# An antibody against a polyketide cyclase

The antibody covers a stretch of strands and loops on a polyketide cyclase from Comamonadaceae, where arginines lie among leucines and alanines, next to a glycine-rich loop. Structures and outcomes here are all computational, with a model's judgment of the interface deciding each comparison in place of an assay.

Target sequence: MHTFSTSIDIAQPVERAWSVMIDVDHWHEWTPSITSVRRLGGQPLAVGSRVLIRQPMFPPALWAVSALVPGERFSWVSVAPGLRVTGHHDVVPISGGSRATLGIEIDGLCGGLWARLTRAISERYLGYEAQGLKARAGDGAYRHGGLPRSPHR

Starting antibody Fv: VH: QVQLQESGPGLVKPSETLSLTCTVSGGSISSNFWSWIRQPPGKGLEWIGYIHSSPGAFYNPSLKSRVTISVDTAKNQFSLNLNSVTAADTAVYYCARLLELDISPNYVYLYMDVWGQGTPVTVSS VL: DIVMTQSPLSLPVTPGEPASMSCRSSQSLLDSEGNSFLDWYLQKPGQSPQLLIYLASNRASGVSDRFSGSGSGTNFTLKISRVEAEDVGVYYCMQNFQGPPTFGPGTKVDIK

The predicted pose of the binder on its target:
Amino acid sequence: MHTFSTSIDIAQPVERAWSVMIDVDHWHEWTPSITSVRRLGGQPLAVGSRVLIRQPMFPPALWAVSALVPGERFSWVSVAPGLRVTGHHDVVPISGGSRATLGIEIDGLCGGLWARLTRAISERYLGYEAQGLKARAGDGAYRHGGLPRSPHR
Amino acid sequence: QVQLQESGPGLVKPSETLSLTCTVSGGSISSNFWSWIRQPPGKGLEWIGYIHSSPGAFYNPSLKSRVTISVDTAKNQFSLNLNSVTAADTAVYYCARLLELDISPNYVYLYMDVWGQGTPVTVSS
Amino acid sequence: DIVMTQSPLSLPVTPGEPASMSCRSSQSLLDSEGNSFLDWYLQKPGQSPQLLIYLASNRASGVSDRFSGSGSGTNFTLKISRVEAEDVGVYYCMQNFQGPPTFGPGTKVDIK
């Protein structure tokens, strides 16, 4: 099993950081490493929700939510022959705000090779996600090509 | 026109692995999601799982510990492996194409527009 | 899992007359954009299922305009404006709102 993880401190309440984190439909608006996010099915995000994510330099990935504790964390899994990738997303309250942690676990017969080949990109993409989350939550500015985005949240 | 044909053994012994192949003709396997569905004798339909031609699969939770779906792009085929079968796995097995419909920037709807003919599988000693 | 129910389970019909059947889900199939994630399939005797209606009301390619789907949320109806002999078979509704997709028990349509 191989893991990549990053944490970031956000000067906003945990509820605000969570509201941004759980709003996966709009991750492409604040995450440079995500080209698109598409739901397969109509339910609000919950265990069993299926989400198709496209990222540069990776094949499209189908993620299924495996755990969701509202206000605290969610995890999802992408499965292929010889490869299992788990994404972890959590927020916790800290003095002066909240701490978000984003991580991936890579397992399966092909996991070691996949992790080795994708280490630098995976670490960079987690960094983009963490910084984007902080900026979107209102702790720092993030500009997407200088164009305004929908403020819905 | 896209056509699908299931193939594989019609009889499998309990505790063994059921292996089926779906051959796609009239289209490329690389362009869609692909699904397996089964129908026990005299009963309704049960969804087994689907796979994108890339490495993303989703399985029915009731079967996920025993099921694997895979794609062979060179042969334009996708396959079903179901481990540790019992008599409850006796059914007609269908493969199907899942057609994608972009219903909004955030939603892709999948529906099974083309089905194979079905292949009966009996699990018996 | 979302449980799908269908009524009636057996529907005797007369050629040339209208027919109607219903499908109910254990929870709403309606997304935040107003789409209902409900499909209808027909399985004719000895054949594999074929798609009739997707997203509650859209006819699949090649499906006769005698078929129409309606409903939203938890209650759905399939209508045949004039029944033909070739319409005999089992009609299944299926939800794809929540994984896993699940089918109803079917409505068996037969000639009286």

Numbering runs sequentially along each chain, and antibody residues are marked heavy or light. Each round mutates the best design so far, called the parent sequence.

## Heavy CDR2 and the light-chain loops

Problem: How should heavy P55->F + heavy A57->W + light E33->G rank against the starting antibody in predicted binding?

Solution: Above it, so this becomes the parent sequence. Heavy P55 rests on target A80, whereas phenylalanine reaches target L52, P60 and A61 and forms a backbone hydrogen bond with L62. Heavy W57 trades alanine's backbone bond to target V79 for packing across V79, A80 and P81. Light 33 makes no steady contact either way. Large rings plausibly suit these nonpolar patches, though no mutation is tested alone.

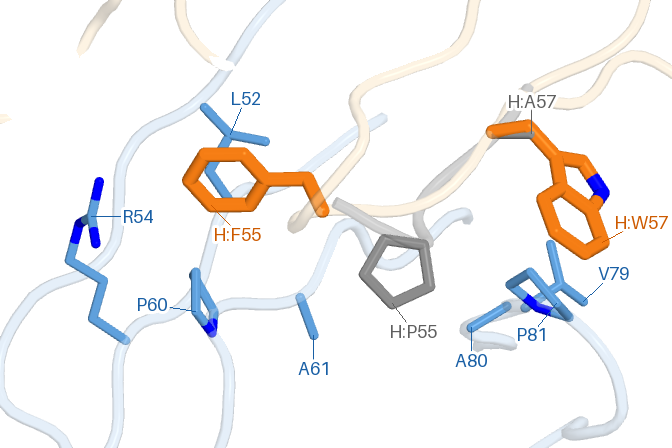
Heavy P55->F + heavy A57->W near target L52, P60 and V79, with old side chains gray, new ones orange and target residues blue. These views use one predicted model apiece and draw its polar contacts as dashes; a bond that most other predictions lack is treated as absent in the text.

Problem: Say we introduce light P100->A. Is the prediction a gain, a loss or no real change in binding?

Solution: A gain, and we keep it. Neither residue steadily touches the target, so contacts do not explain this.

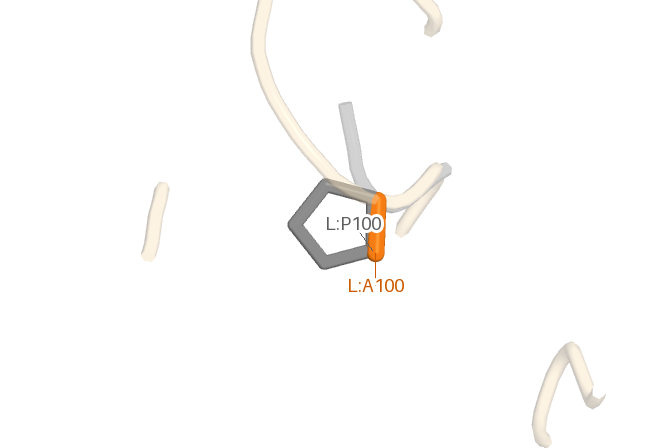
Light P100->A, with no target residue close enough to draw.

Problem: With heavy Y50->W, would the modelled complex be more or less stable?

Solution: Far less stable, so tyrosine stays. It hydrogen-bonds to target R50, while the mutant cannot be placed with confidence. Tryptophan lacks the hydroxyl and is bulkier, and either difference could matter.

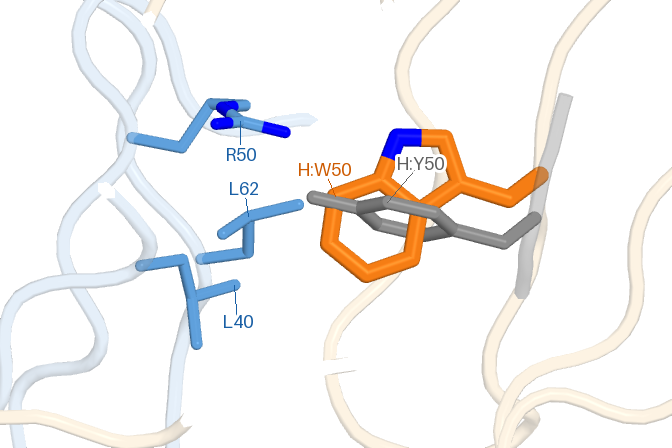
Heavy Y50->W beside target L40, R50 and L62.

Problem: Where does light G99->A rank in predicted binding?

Solution: Far below the parent sequence, which stands. Glycine's backbone bonds to target R50; alanine only grazes target Q43 and G48. Heavy Y50 also loses its bond to target R50, and heavy F55 its bond to target L62. A single methyl group may be enough to shift the fit.

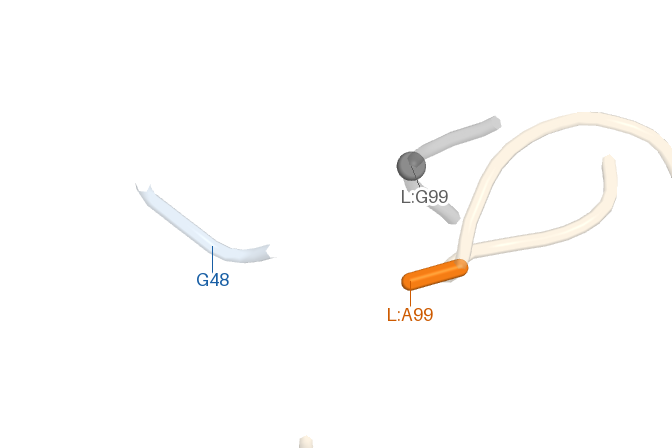
Light G99->A near target G48.

## Heavy CDR1 and the surrounding loops

Problem: Suppose we make heavy F33->Y. Gain, loss or no real change in predicted binding?

Solution: A large loss, and we discard it. Phenylalanine lies against target L52, but tyrosine yields no reliable binding arrangement. Its hydroxyl may be unwelcome among leucines.

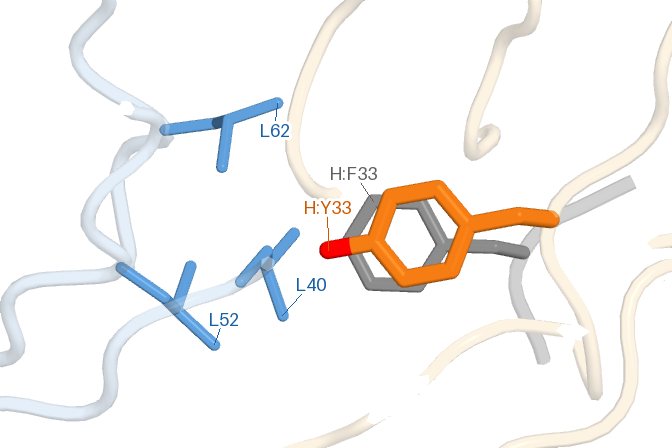
Heavy F33->Y beside target L40, L52 and L62.

Problem: Would heavy S54->N + light S32->G + light G99->N make the modelled complex more or less stable?

Solution: Less stable, so the parent sequence stands. Heavy 54 slips from packing on target P60 to brushing it, and light 32 loses its hydrogen bond to target Q43. Light N99 preserves the backbone bond to target R50, so a side chain there need not break it.

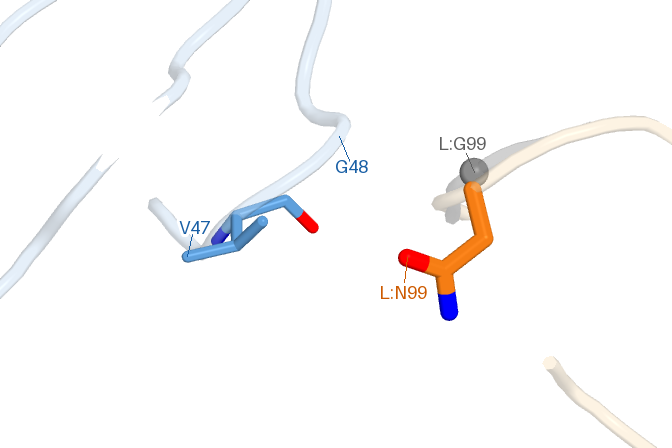
Light G99->N near target V47 and G48.

Problem: How does light S32->D rank in predicted binding?

Solution: About level with the parent sequence, which we retain. The hydrogen bond to target Q43 disappears, while light Q98 gains one to the backbone of target P44. Serine's bond appears replaceable.

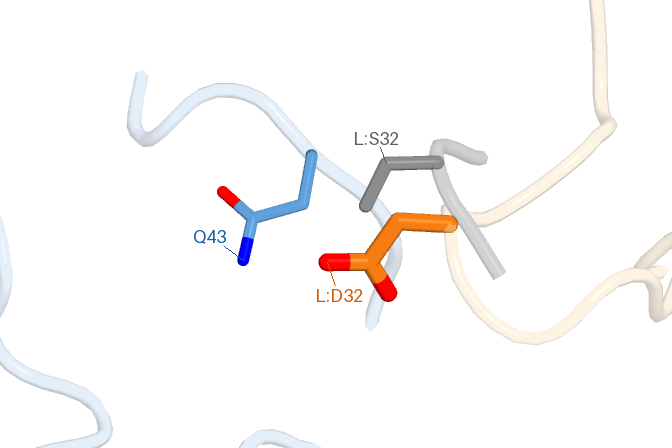
Light S32->D beside target Q43.

Problem: Say we build heavy F33->V + heavy F55->L + heavy F58->Y. What happens to predicted binding?

Solution: A large loss, and none is kept. The phenylalanines cover target L52, P60, A61, R50 and A64, and the mutant has no trustworthy placement. Losing two rings may leave gaps, but we cannot apportion the blame.

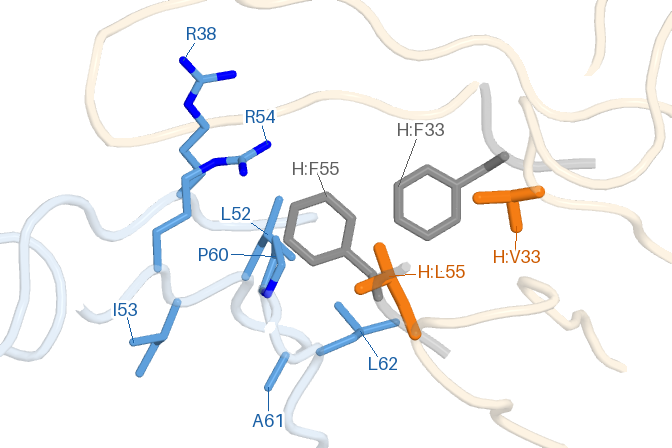
Heavy F55->L + heavy F33->V near target L52, P60 and L62.

Problem: With heavy F33->M alone, is the modelled complex more or less stable?

Solution: Less stable, so phenylalanine remains. Methionine gives up the packing on target L52 and merely skims L62, while heavy F55 loses target A61. Since methionine is also nonpolar, the ring's shape probably matters.

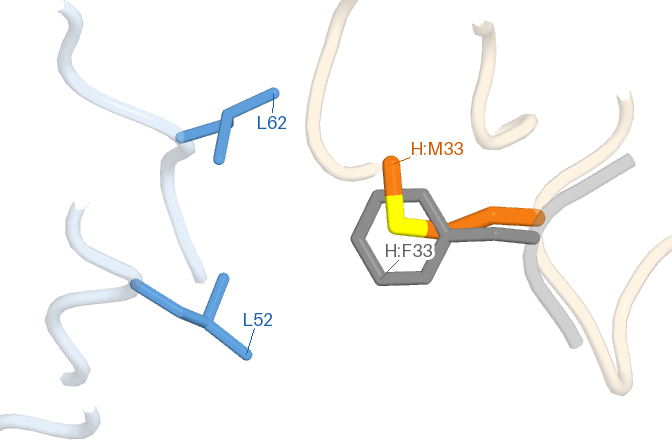
Heavy F33->M beside target L52 and L62.

Problem: Where does heavy F33->L + heavy F55->Y + heavy F58->L rank in predicted binding?

Solution: Far below the parent sequence, which is unchanged. The same three phenylalanines give way, and again the model finds no convincing complex. Keeping a ring at heavy 55 is not enough in this combination.

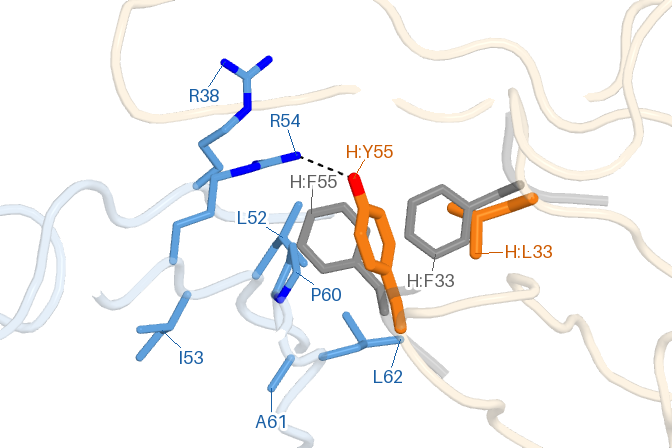
Heavy F55->Y + heavy F33->L near target L52, P60 and L62.

## Heavy CDR3 and its neighbors

Problem: Suppose we make heavy L110->F + light D31->F + light F97->Y. Gain, loss or no real change in predicted binding?

Solution: A gain, and all three carry forward. Heavy 110 still packs on target L40. Light Y97 retains its packing and backbone bond with target G42 and adds a hydrogen bond to the backbone of Q43. Light 31 exchanges packing on target G42 for glancing contact with G41 and Q43, and light S32 loses its bond to Q43. Exposed backbone in a glycine-rich loop invites hydrogen bonds, so tyrosine may help, but its share is unknown.

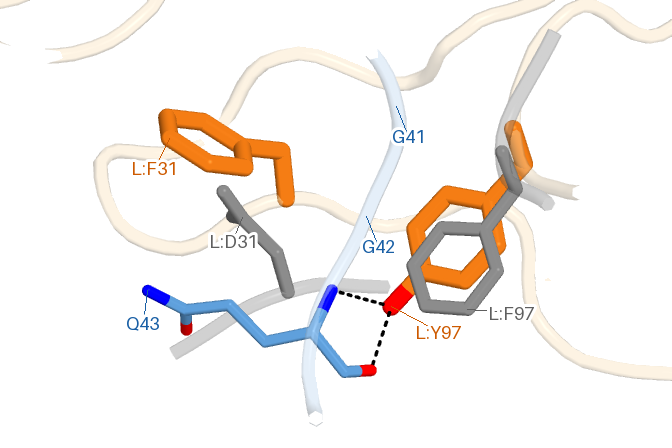
Light F97->Y + light D31->F beside target G41, G42 and Q43.

Problem: Would heavy P105->A leave the modelled complex more or less stable?

Solution: Less stable, so proline stays. It only brushes target V37 and R38, and alanine makes no steady contact. Proline's rigidity may help shape the loop.

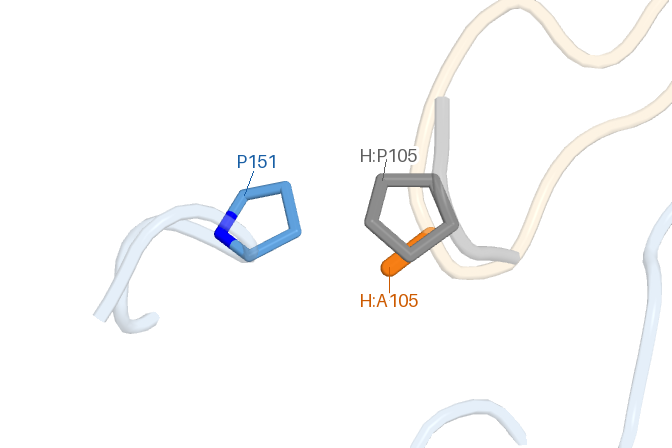
Heavy P105->A near target P151.

Problem: How should heavy L98->D rank in predicted binding?

Solution: Above the parent sequence, which it replaces. Neither residue has a steady target contact, although heavy F33 now also packs on target L62. The effect seems indirect, and its cause is unclear.

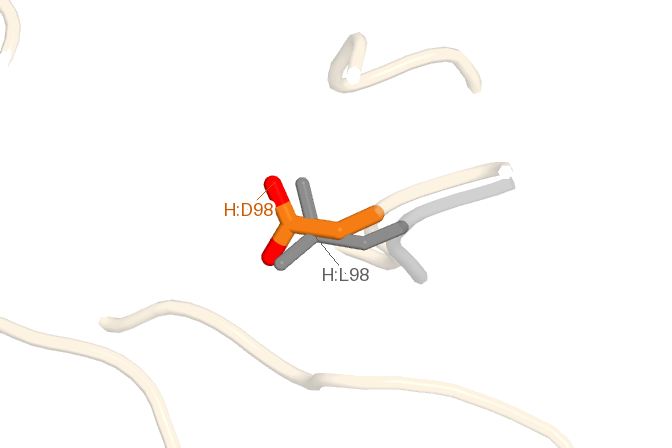
Heavy L98->D, with no target residue close enough to draw.

Problem: Say we introduce heavy V108->A. What happens to predicted binding?

Solution: A large loss, so valine stays. The backbone bond to target R39 survives, but packing on R38 and L40 vanishes. Heavy F33 also loses target L52, and heavy Y107 its bond to target R39. Valine's branched side chain probably helps seat the neighboring contacts.

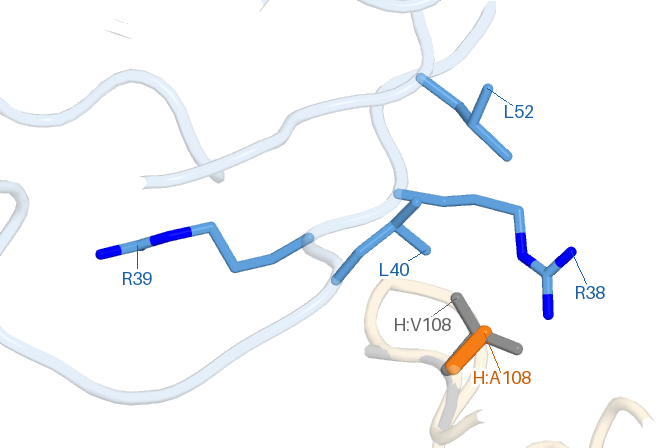
Heavy V108->A beside target R38, R39, L40 and L52.

Problem: With heavy F33->L + heavy F58->I + heavy D102->E, is the modelled complex more or less stable?

Solution: Far less stable, and we discard it. Heavy E102 preserves the salt bridge to target R38, and heavy I58 still covers target R50 and A64, adding L62. Heavy 33, however, goes from packing on target L52 and L62 to grazing L40 and L62, and light CDR3 rearranges its hydrogen bonds. Heavy 33 is a plausible culprit, given its single mutants.

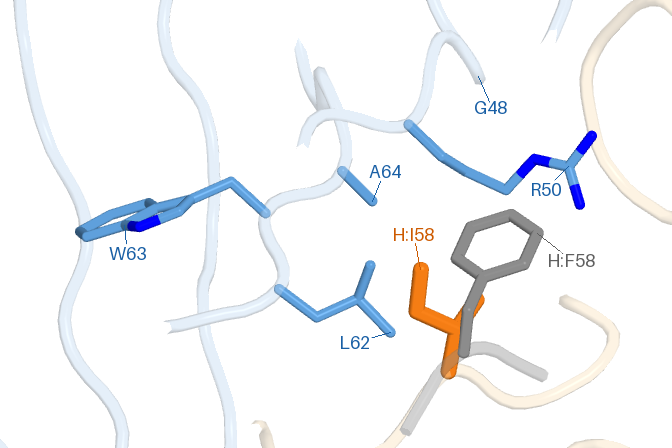
Heavy F58->I near target R50, L62 and A64.

Problem: Where does heavy Y107->F + light F31->Y + light G99->P rank in predicted binding?

Solution: Far below the parent sequence, which stands. Heavy Y107 hydrogen-bonds to target D25 and R39, light F31 now packs on target Q43, and light G99 bonds to target R50. The mutant's placement is too uncertain to read. The missing hydroxyl at heavy 107 or proline's constrained backbone could be responsible.

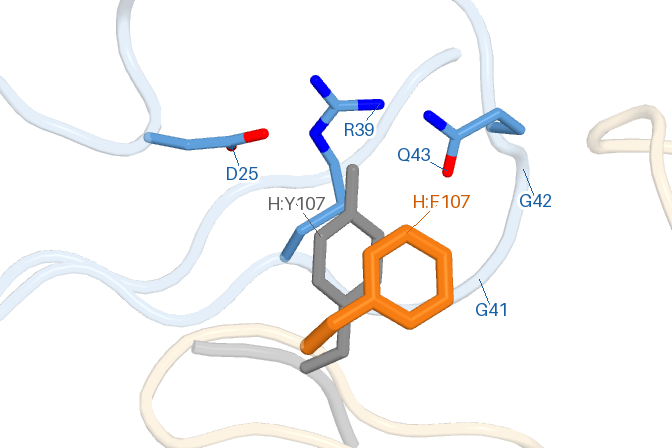
Heavy Y107->F beside target D25, R39 and Q43.

Problem: Suppose we make heavy W57->A + heavy Y107->R + light G99->A. Gain, loss or no real change in predicted binding?

Solution: A loss, and none is kept. Heavy 57 surrenders its packing across target V79, A80 and P81. Heavy R107 forms a salt bridge with target D25 but sits near the like-charged R39, which may offset it. Light A99 keeps the backbone bond to target R50 here, so alanine's effect apparently depends on context.

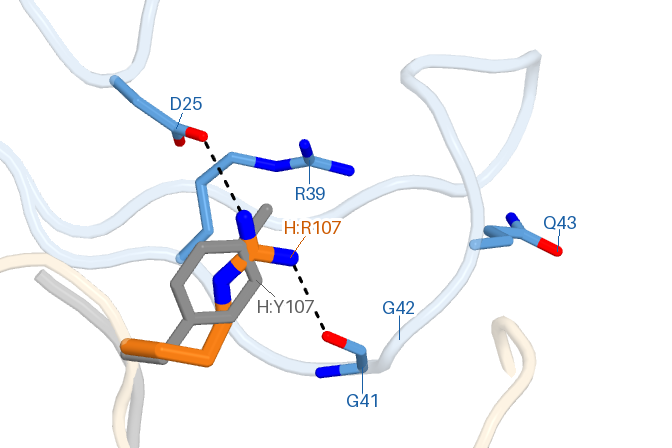
Heavy Y107->R beside target D25, R39 and G41.

## The whole interface

The best design comes from round 13. It carries heavy P55->F + A57->W + L98->D + L110->F and light D31->F + E33->G + F97->Y + P100->A. It ranks far above the start in predicted binding, with a confidently modelled interface.

Its sequence: VH: QVQLQESGPGLVKPSETLSLTCTVSGGSISSNFWSWIRQPPGKGLEWIGYIHSSFGWFYNPSLKSRVTISVDTAKNQFSLNLNSVTAADTAVYYCARDLELDISPNYVYFYMDVWGQGTPVTVSS VL: DIVMTQSPLSLPVTPGEPASMSCRSSQSLLFSGGNSFLDWYLQKPGQSPQLLIYLASNRASGVSDRFSGSGSGTNFTLKISRVEAEDVGVYYCMQNYQGAPTFGPGTKVDIK

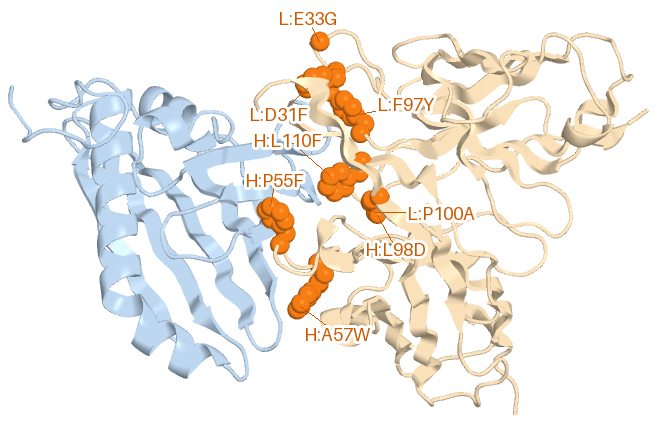
The final complex, with the target pale blue, the antibody pale orange and side chains that differ from the start as orange spheres.

The predictions favor rings on the target's nonpolar patches: phenylalanine at heavy 33 against L52 and L62 and, tested only in combinations, heavy F55 by P60, heavy W57 over V79 to P81, heavy F58 by A64 and heavy F110 on L40. Along target R38 to L40, they favor valine's branched side chain at heavy 108, with proline nearby at heavy 105.

The best model meets target R38 with acidic heavy E100 and D102, target D25 and R39 with heavy Y107, and the target's glycine-rich loop with light Y97. At target R50, the predictions favor heavy Y50 and light G99.

They argue against shrinking heavy 108, putting tryptophan at heavy 50, adding a side chain at light 99, or replacing heavy F33, even with a residue as similar as tyrosine.